# Designing a minibinder against Bacillus CheW

The target is the purine-binding chemotaxis protein CheW from an unclassified Bacillus. CheW proteins couple chemoreceptors to the kinase CheA. The site spans hydrophobic strands and loops and the end of a helix, with polar and basic side chains around its rim.

Target sequence: MNSLKYIVFRIGNQDFGVPVSFVISIEKVIDLSDFPQMPKYVKGLTTIRDAVVPVLDMSQILFNRTLETNEDGIIILIDINGSQVGMMVNEAKEILDVPESEVKEIDGLFSQNASYLIGVVRANDTLINLLNPIEMLQNIDGIDEIIEQSRQTVN

Starting binder, 77 residues: GYEEAFERLREALEAGDPDEIYEAIREFYEELIANADPEEVYEVAGEFAEESDEEGLSPRQQFQVESYFAQAYVELQ

Co-folded model of the target and the binder:
Amino acid sequence: MNSLKYIVFRIGNQDFGVPVSFVISIEKVIDLSDFPQMPKYVKGLTTIRDAVVPVLDMSQILFNRTLETNEDGIIILIDINGSQVGMMVNEAKEILDVPESEVKEIDGLFSQNASYLIGVVRANDTLINLLNPIEMLQNIDGIDEIIEQSRQTVN
Amino acid sequence: GYEEAFERLREALEAGDPDEIYEAIREFYEELIANADPEEVYEVAGEFAEESDEEGLSPRQQFQVESYFAQAYVELQ
């Protein structure tokens, strides 16, 4: 039986999942550095295991509003084609093992603005929206410059 | 009812504050789910998703609406 694992996380009142294959680690937010003219969707830069990583506010990315957090936000560190990017979320909940047959694909998406919403899975009493993080980041104006700037920053 | 929540959503859209619009969309869908059966939720959510560009929603507001519609679609399956 083929199954995929997803890290489940919360933004606001909705649960989302990304394939664990993109995930490097889950970190606590500790030392964020500012840089000039950061877009609103960037929380800052942090150093994780000697790499400088941009940390993105996932509520800004998905909903254009600042993440409502207590002071202890969580970073899900992902690898996107060799670049490391941190996703700051309200809560990292669990790793869910999902049979491929249980993922409900969404036929006939209404617009290209939801192209990275690839399916929905039910986990008990909760529906989880599954995201393709590569397609999600491709929809963000300026993301390539932010990734390049973080690579140029000396730790 | 969800009709009152929809009226508040229309008011938020006219005001143009992204935070108020986010909350109004959330409240509308919560009321819709609480007060309608799954087939009605699917129909109402689908109509609003189809109209969201014409209603002036930004791309991220459209994502929020479409994420709720995807859940309504799955509930009906």
């Amino acid at each position: 039986m083929n199954s995929l694992k997803y890290i489940v996380f919360r933004i606001g009142n909705q649960d989302f999942g990304v394939p664990v294959s993109f995930v490097i680690s889950i970190e606590k937010v500790i030392d964020l550095s500012d840089f000039p003219q950061m877009p609103k969707y960037v929380k800052g830069l942090t150093t994780i295991r000697d790499a400088v990583v941009p940390v993105l506010d996932m509520s800004q990315i998905l909903f254009n509003r600042t993440l409502e957090t207590n002071e202890d936000g969580i970073i899900i560190l992902i690898d996107i084609n060799g670049s490391q990017v941190g996703m700051m979320v309200n809560e990292a909940k669990e790793i869910l093992d999902v049979p491929e047959s249980e993922v409900k694909e969404i036929d006939g998406l209404f617009s290209q603005n939801a192209s990275y919403l690839i399916g929905v899975v039910r986990a008990n009493d909760t529906l989880i929206n599954l995201l393709n993080p590569i397609e999600m980041l491709q929809n963000i104006d300026g993301i390539d410059e932010i990734i390049e700037q973080s690579r140029q920053t000396v730790n | 009812g969800y009709e009152e929540a929809f009226e508040r959503l229309r008011e938020a859209l006219e005001a143009g504050d992204p935070d108020e619009i986010y909350e109004a969309i959330r409240e509308f869908y919560e009321e819709l789910i609480a007060n309608a059966d799954p087939e009605e939720v699917y129909e109402v959510a689908g109509e609003f998703a189809e109209e969201s560009d014409e209603e002036g929603l930004s791309p991220r507001q459209q994502f929020q609406v479409e994420s709720y519609f995807a859940q309504a679609y799955v509930e009906l399956q």

All structures and binding outcomes here are computational predictions, and none comes from an assay.

Binder helix 4 initially lies across the site, with Phe63 among hydrophobic side chains. Helix 2 reaches target Arg65, and helix 3 meets target Phe110. Target residues are always labelled as such, and all others belong to the binder. Each mutant adds two substitutions to the best design so far and is compared with it, so outcomes belong to pairs.

## Helix 2 and the edges of the interface

With p.Glu23Asp and p.Gln64Val, predicted binding is far weaker. In the starting design, Glu23 forms a salt bridge with target Arg65, and Gln64 rests against target Phe63. Both replacements are shorter and may fail to reach, but the mutant has no reliable pose to confirm this.

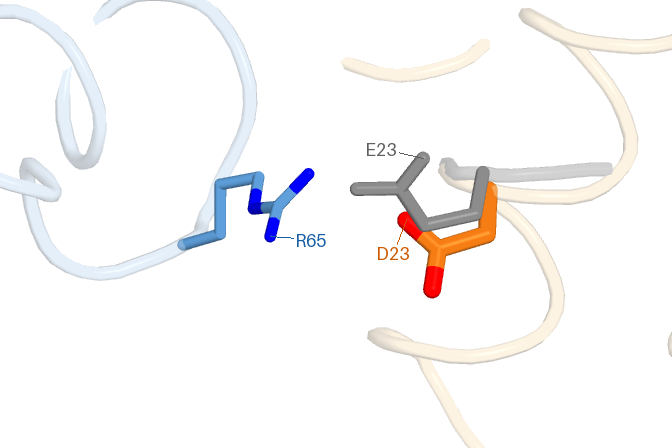
Binder p.Glu23Asp, overlaid on the earlier pose near target Arg65, with the old side chain gray, the new one orange and the target blue. Dashes in these pictures mark polar contacts in a single prediction; the text follows the consensus of the predictions, so the two can differ.

The pair p.Ala49Gly and p.Gln64Phe is predicted to weaken binding. Glycine removes the methyl group that meets target Phe110 and may loosen helix 3, while phenylalanine adds bulk beside target Phe63. The resulting contacts are uncertain.

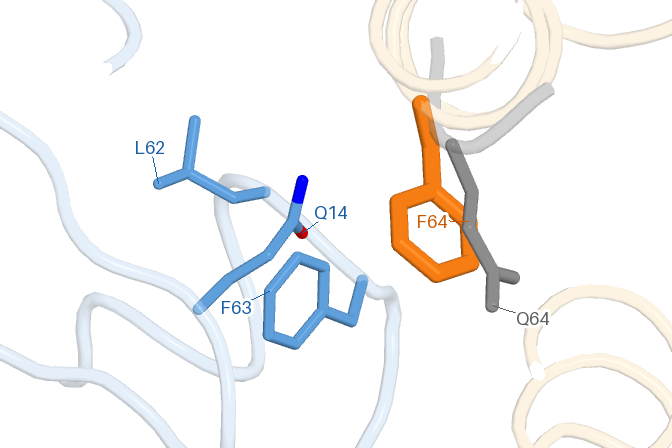
Binder p.Gln64Phe with target Gln14, Leu62 and Phe63.

A mutant carrying p.Tyr22Trp and p.Phe69Met is inferior by the score. Tyr22 originally lies against target Phe63 and Arg65, and Phe69 against target Phe110. A larger ring and a flexible chain may fit these surfaces less well, though no dependable complex emerges.

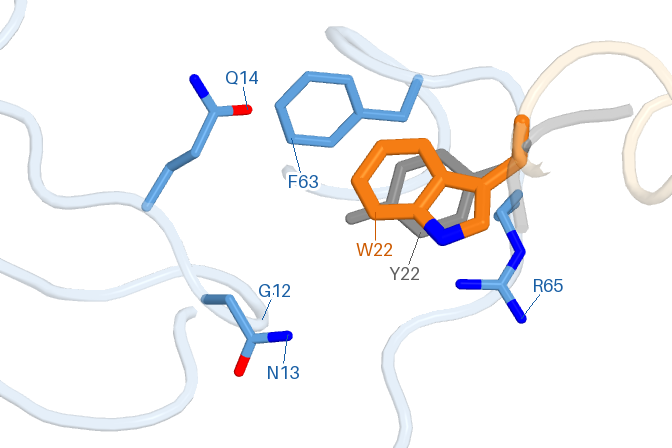
Binder p.Tyr22Trp with target Asn13, Phe63 and Arg65.

At the same positions, p.Tyr22Glu and p.Phe69Trp make the modelled interaction much weaker. Glutamate could in principle pair with target Arg65, but it offers no ring to cover target Phe63, and tryptophan may crowd target Phe110. The binder cannot be placed with confidence.

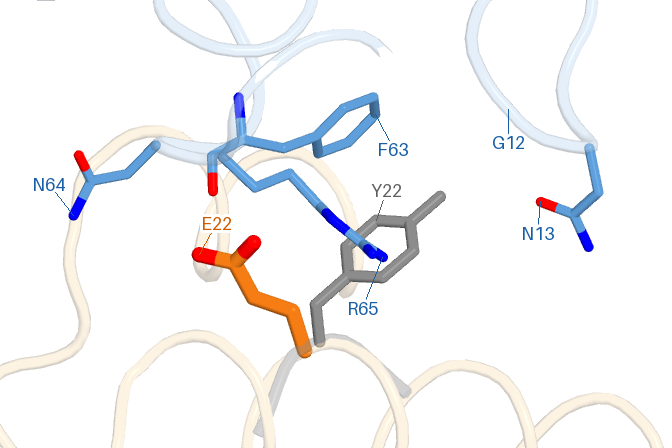
Binder p.Tyr22Glu, overlaid on the earlier pose near target Phe63 and Arg65.

Combining p.Pro18Leu with p.Glu75Lys is predicted to weaken binding greatly. Pro18 only grazes target Asn64, whereas Glu75 forms a salt bridge with target Arg122. Lysine would put two positive charges together, a plausible penalty, although the mutant's arrangement is unresolved.

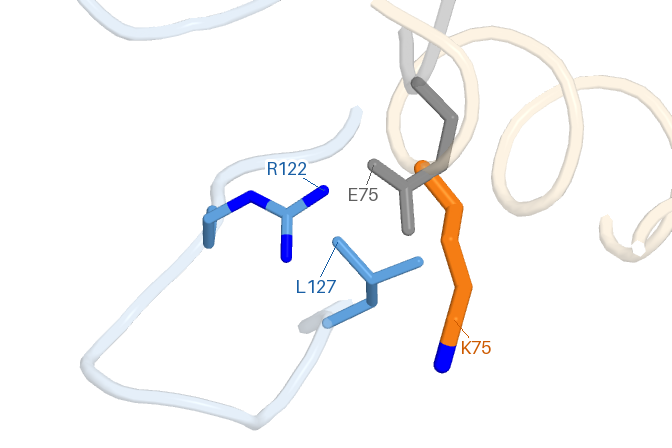
Binder p.Glu75Lys with target Arg122 and Leu127.

## Helix 4 along the loop at target Asn113

The modelled interaction gets weaker with p.Glu23Ala and p.Gln62Glu. Alanine cannot keep the salt bridge to target Arg65. Glutamate lacks the amide donor of Gln62, which may matter for its hydrogen bond to target Asn113. No trustworthy pose results, and the starting binder remains the best design so far.

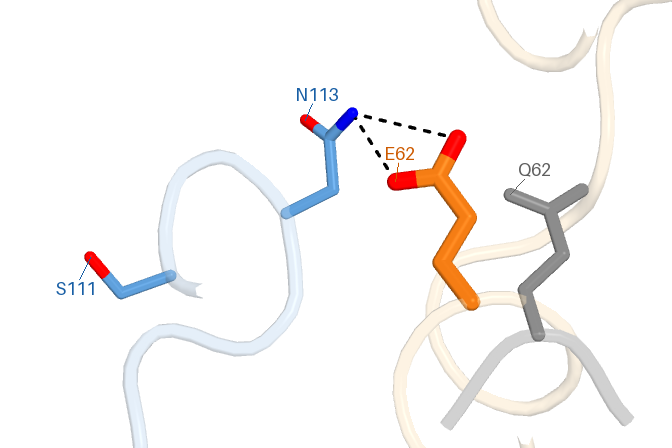
Binder p.Gln62Glu with target Ser111 and Asn113.

With p.Pro59Gln and p.Glu66Lys, predicted binding is stronger, and both substitutions are carried forward. Gln59 keeps proline's contact with target Asn113 and adds a hydrogen bond to target Asn139. Lys66 gives up glutamate's hydrogen bond to target Ser111 and lays its long chain against target Phe110 and Leu117. Elsewhere, Tyr42 gains contacts with target Ile106 and Leu109. These gains may outweigh losses that include the Glu23 salt bridge.

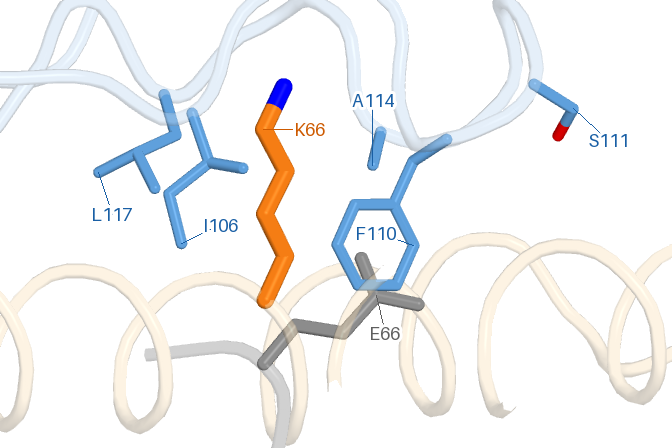
Binder p.Glu66Lys with target Phe110, Ser111 and Leu117.

## Helix 3 and the hydrophobic loop

The substitutions p.Ala49Leu and p.Tyr68Trp leave the design far inferior by the score. Ala49 sits against target Leu109 and Phe110, and Tyr68 hydrogen-bonds to target Gln14. Leucine's branched shape or the loss of the tyrosine hydroxyl could be responsible, but the complex is too uncertain to tell.

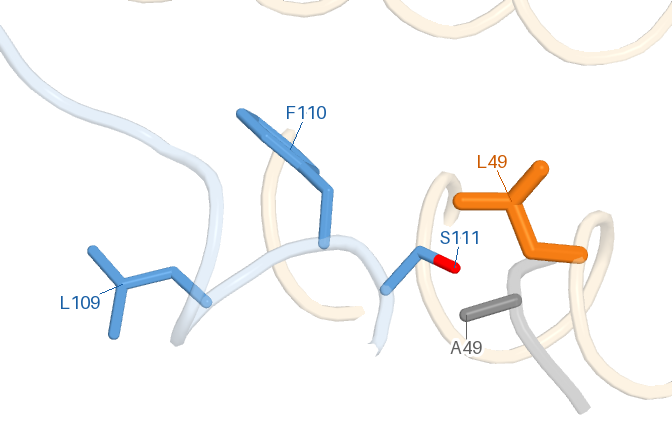
Binder p.Ala49Leu with target Leu109, Phe110 and Ser111.

Predicted binding is much weaker after p.Ala45Glu and p.Phe69Glu. Ala45 touches target Ile106, and Phe69 lightly brushes target Ile106 and Phe110. Two carboxylates probably suit this nonpolar patch poorly, since burying charge is costly. Their actual placement is unclear.

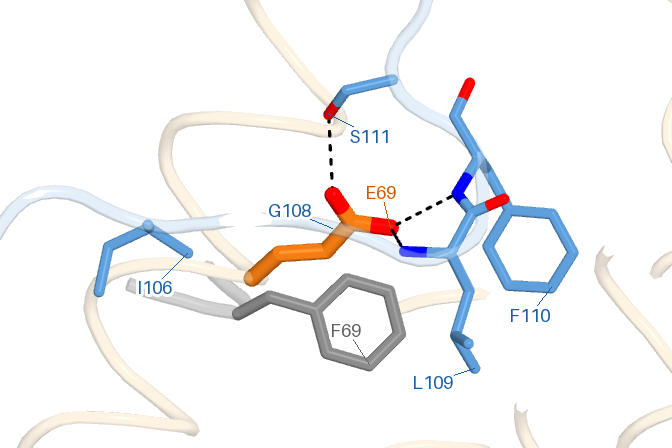
Binder p.Phe69Glu with target Ile106, Leu109 and Phe110.

Together, p.Asp19Asn and p.Phe48Gln weaken the modelled interaction sharply. Asparagine removes the charge that pairs with target Arg65, and glutamine replaces a ring lying against target Phe110. Either loss could matter, and the mutant yields no reliable geometry.

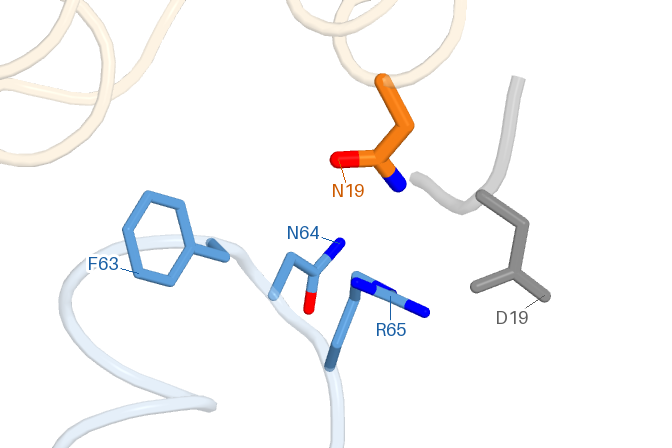
Binder p.Asp19Asn, overlaid on the earlier pose near target Phe63, Asn64 and Arg65.

The mutant with p.Phe48Tyr and p.Val74Asp is far inferior by the score. Tyrosine adds a hydroxyl to the ring beside target Phe110. Val74 nestles among target Lys104, Val120 and Leu127, where aspartate may lose more in hydrophobic packing than it gains from the nearby positive charge. The new contacts cannot be assigned.

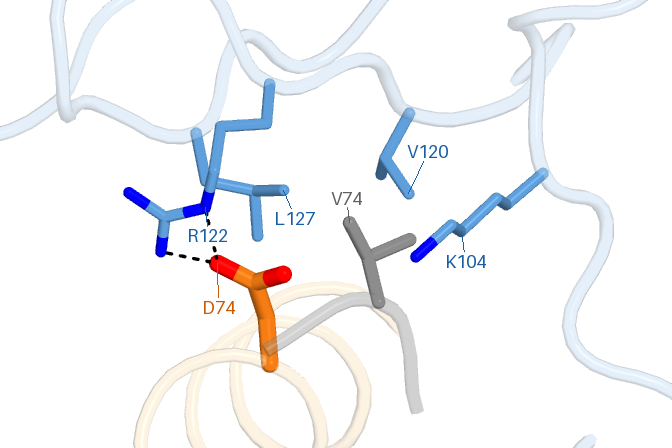
Binder p.Val74Asp with target Lys104, Val120, Arg122 and Leu127.

Pairing p.Tyr42Phe with p.Ala49Gly is predicted to weaken binding greatly. Residue 42 moves from target Ile106 and Leu109 to target Gly108 and Leu109. Gly49 loses alanine's packing against target Leu109 and Phe110 and only skims target Ser111. Phe48 also leaves target Phe110, suggesting that helix 3 sits less snugly on the loop.

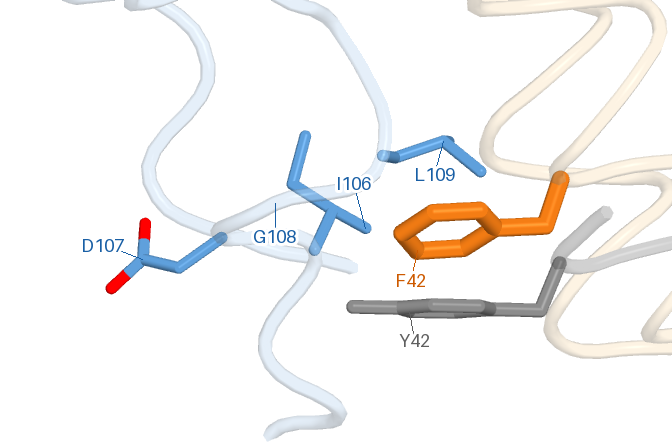
Binder p.Tyr42Phe with target Ile106, Gly108 and Leu109.

The modelled interaction gets stronger with p.Ala49Phe and p.Arg60Gln, making this mutant the best design so far. Phe49 meets target Phe110, possibly taking over the aromatic contact that Phe48 loses. Gln60 preserves arginine's hydrogen bonds to the backbone of target Gln60 and Ile61, so a neutral amide appears sufficient there. Gln62 also regains its hydrogen bond to target Asn113, and Phe63 its contact with target Phe16.

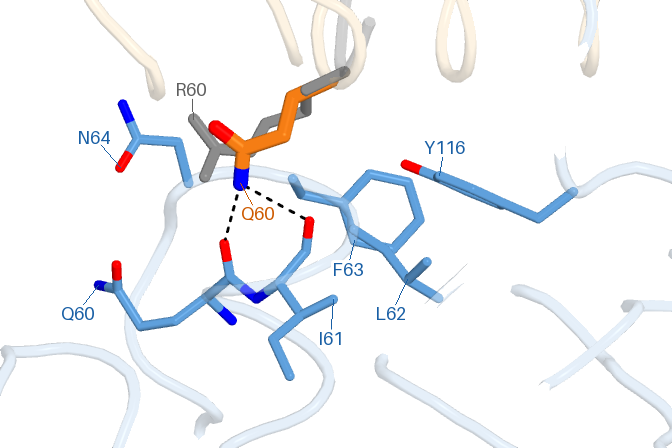
Binder p.Arg60Gln with target Gln60, Ile61 and Asn64.

## Helix 4 and its neighbours across the site

With p.Pro18Val and p.Gln59Arg, predicted binding is weaker. Val18 keeps the contact with target Asn64 and adds target Arg65, and Arg59 still hydrogen-bonds to target Asn139. These local contacts do not explain the decline. It may arise nearby, where Gln60 loses its hold on target Ile61 and Phe63 parts from target Leu117.

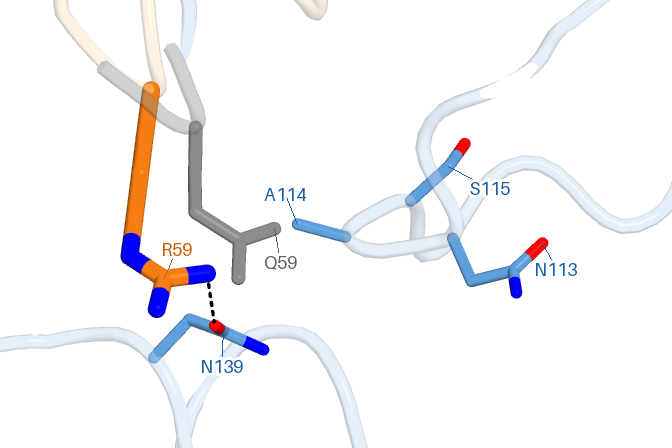
Binder p.Gln59Arg with target Asn113, Ala114 and Asn139.

Introducing p.Gln60Tyr and p.Phe69Leu makes the modelled interaction far weaker. Tyr60 still touches target Ile61 but lacks glutamine's hydrogen bonds to the target backbone. Leu69 retains the contact with target Phe110, while Ser67 loses its hydrogen bond to target Asn129. The loss of polar anchors is one plausible cause.

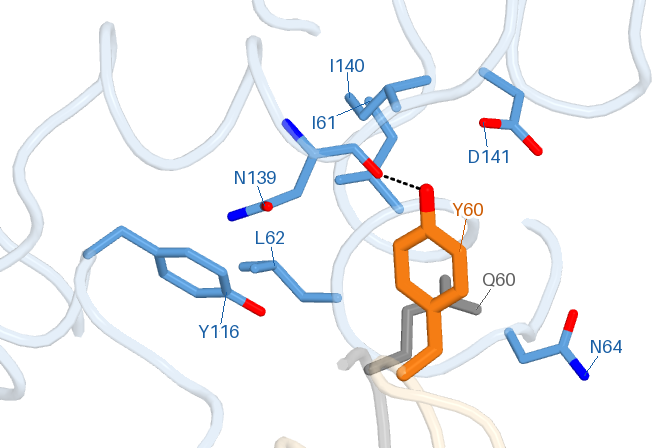
Binder p.Gln60Tyr with target Ile61, Leu62 and Asn64.

The pair p.Ala45Gly and p.Val74Ala is far inferior by the score. Gly45 no longer reaches target Leu109. Ala74 keeps target Val120 but loses valine's packing with target Lys104 and Leu127 and its backbone hydrogen bond to target Arg122. Both smaller residues probably leave nonpolar surface uncovered.

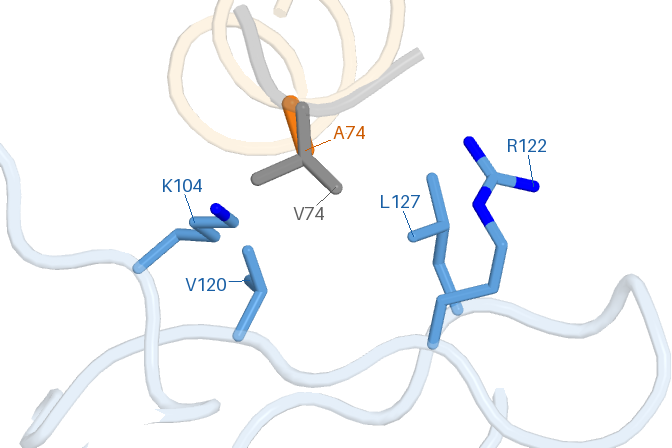
Binder p.Val74Ala with target Lys104, Val120, Arg122 and Leu127.

Predicted binding becomes much weaker with p.Phe49Leu and p.Ser67Ala. Leu49 still meets target Phe110, though without an aromatic ring. Ala67 lacks the hydroxyl that bonds to target Asn129, and Lys66 comes away from target Leu117. Ring packing, the serine hydrogen bond or both may be important.

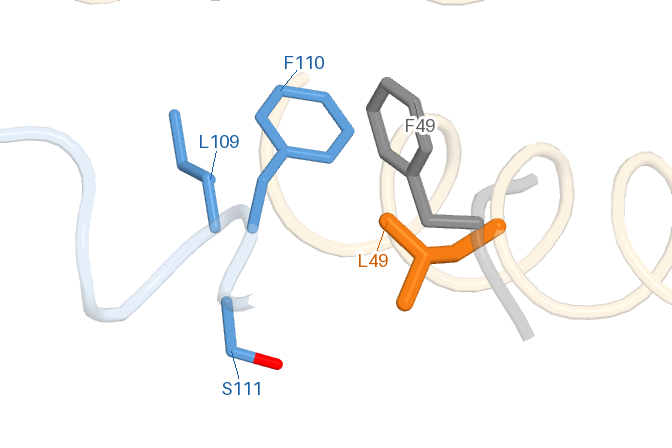
Binder p.Phe49Leu with target Leu109, Phe110 and Ser111.

The substitutions p.Phe63Met and p.Glu75Asp are predicted to weaken binding severely. Phe63 occupies a pocket formed by target Phe16, Leu62, Tyr116, Leu117 and Leu131. In the mutant the binder shifts, and Met63 lies against target Ile61, Tyr116, Met136 and Asn139. Asp75 keeps its charge but loses the salt bridge to target Arg122. Shape and reach seem to matter even when the general chemistry is conserved.

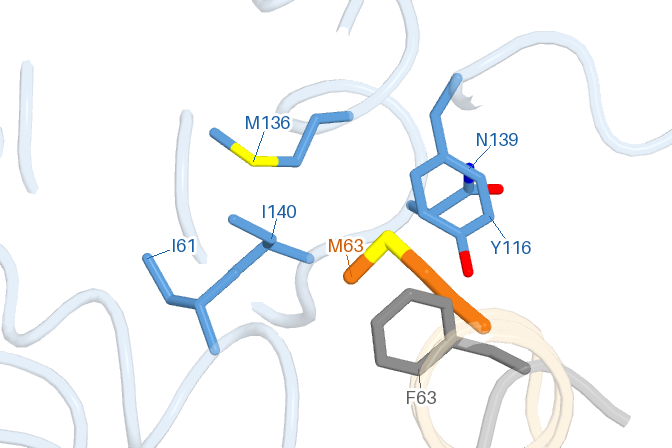
Binder p.Phe63Met near target Ile61, Tyr116, Met136 and Asn139, with the old binder overlaid on the new pose.

A mutant with p.Gln62Val and p.Tyr73Leu is superior by the score, and both substitutions are kept. Val62 trades a hydrogen bond to target Asn113 for packing against target Asn113 and Ala114. Leu73 retains tyrosine's contact with target Ile106 and adds target Lys104. Meanwhile, Tyr42 gains a hydrogen bond to target Lys104, and Phe69 switches from target Phe110 to target Ile106. The compact aliphatic side chains may let helix 4 settle more closely.

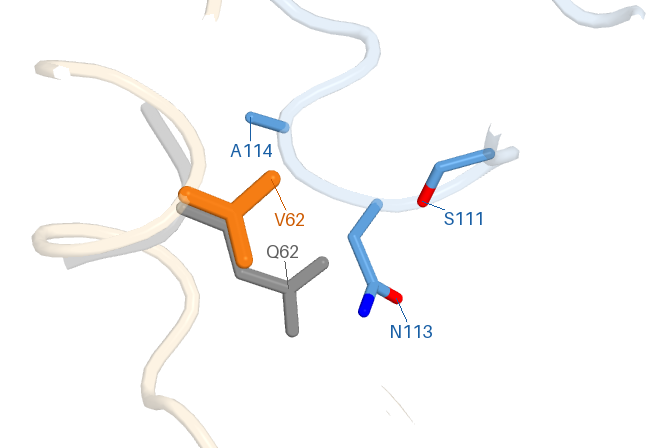
Binder p.Gln62Val with target Ser111, Asn113 and Ala114.

## The whole interface

The best design overall carries p.Ala49Phe, p.Pro59Gln, p.Arg60Gln, p.Gln62Val, p.Glu66Lys and p.Tyr73Leu. Its predicted binding is far stronger than that of the starting binder, and its interface is modelled with confidence.

Final binder: GYEEAFERLREALEAGDPDEIYEAIREFYEELIANADPEEVYEVAGEFFEESDEEGLSQQQVFQVKSYFAQALVELQ

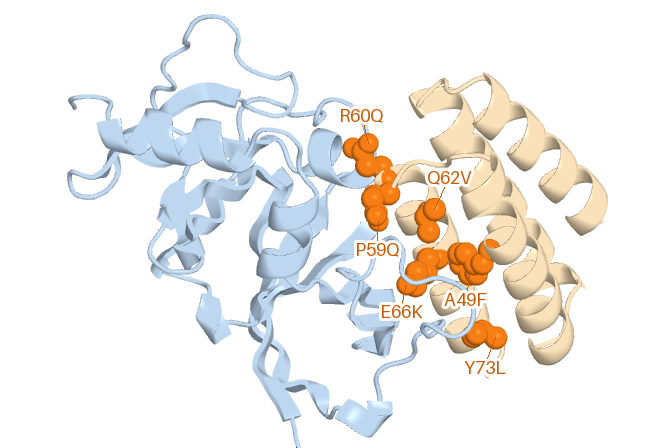
The final complex, with the target pale blue, the binder pale orange and side chains that differ from the start as orange spheres.

The predictions favor a binder whose helix 4 carries most of the interface, although paired substitutions leave each individual preference an inference. Its hydrophobic anchors are an aromatic Phe63 in the pocket beside target Tyr116 and a branched Val74 against target Val120 and Leu127. Val62, Phe69, Leu73 and the long chain of Lys66 extend this packing. Polar side chains appear to hold the helix in register: Gln59 bonds to target Asn139, Gln60 to the backbone of target Gln60 and Ile61, Ser67 to target Asn129, and Tyr68 to target Gln14.

Around the rim, the predictions favor acids that reach the target's arginines, with Asp19 at target Arg65 and Glu75 at target Arg122. They also favor aromatic residues on the flanking helices, with Tyr22 on target Phe63, Tyr42 at target Lys104 and Phe49 on target Phe110. Changes to avoid, judging by the mutants with weaker predicted binding, include acids at the packing positions 22, 45, 69 and 74, glycine on the contact face of helix 3, leucine at 49, tyrosine at 60, methionine at 63, alanine at 74, and a shorter or positively charged side chain at 75.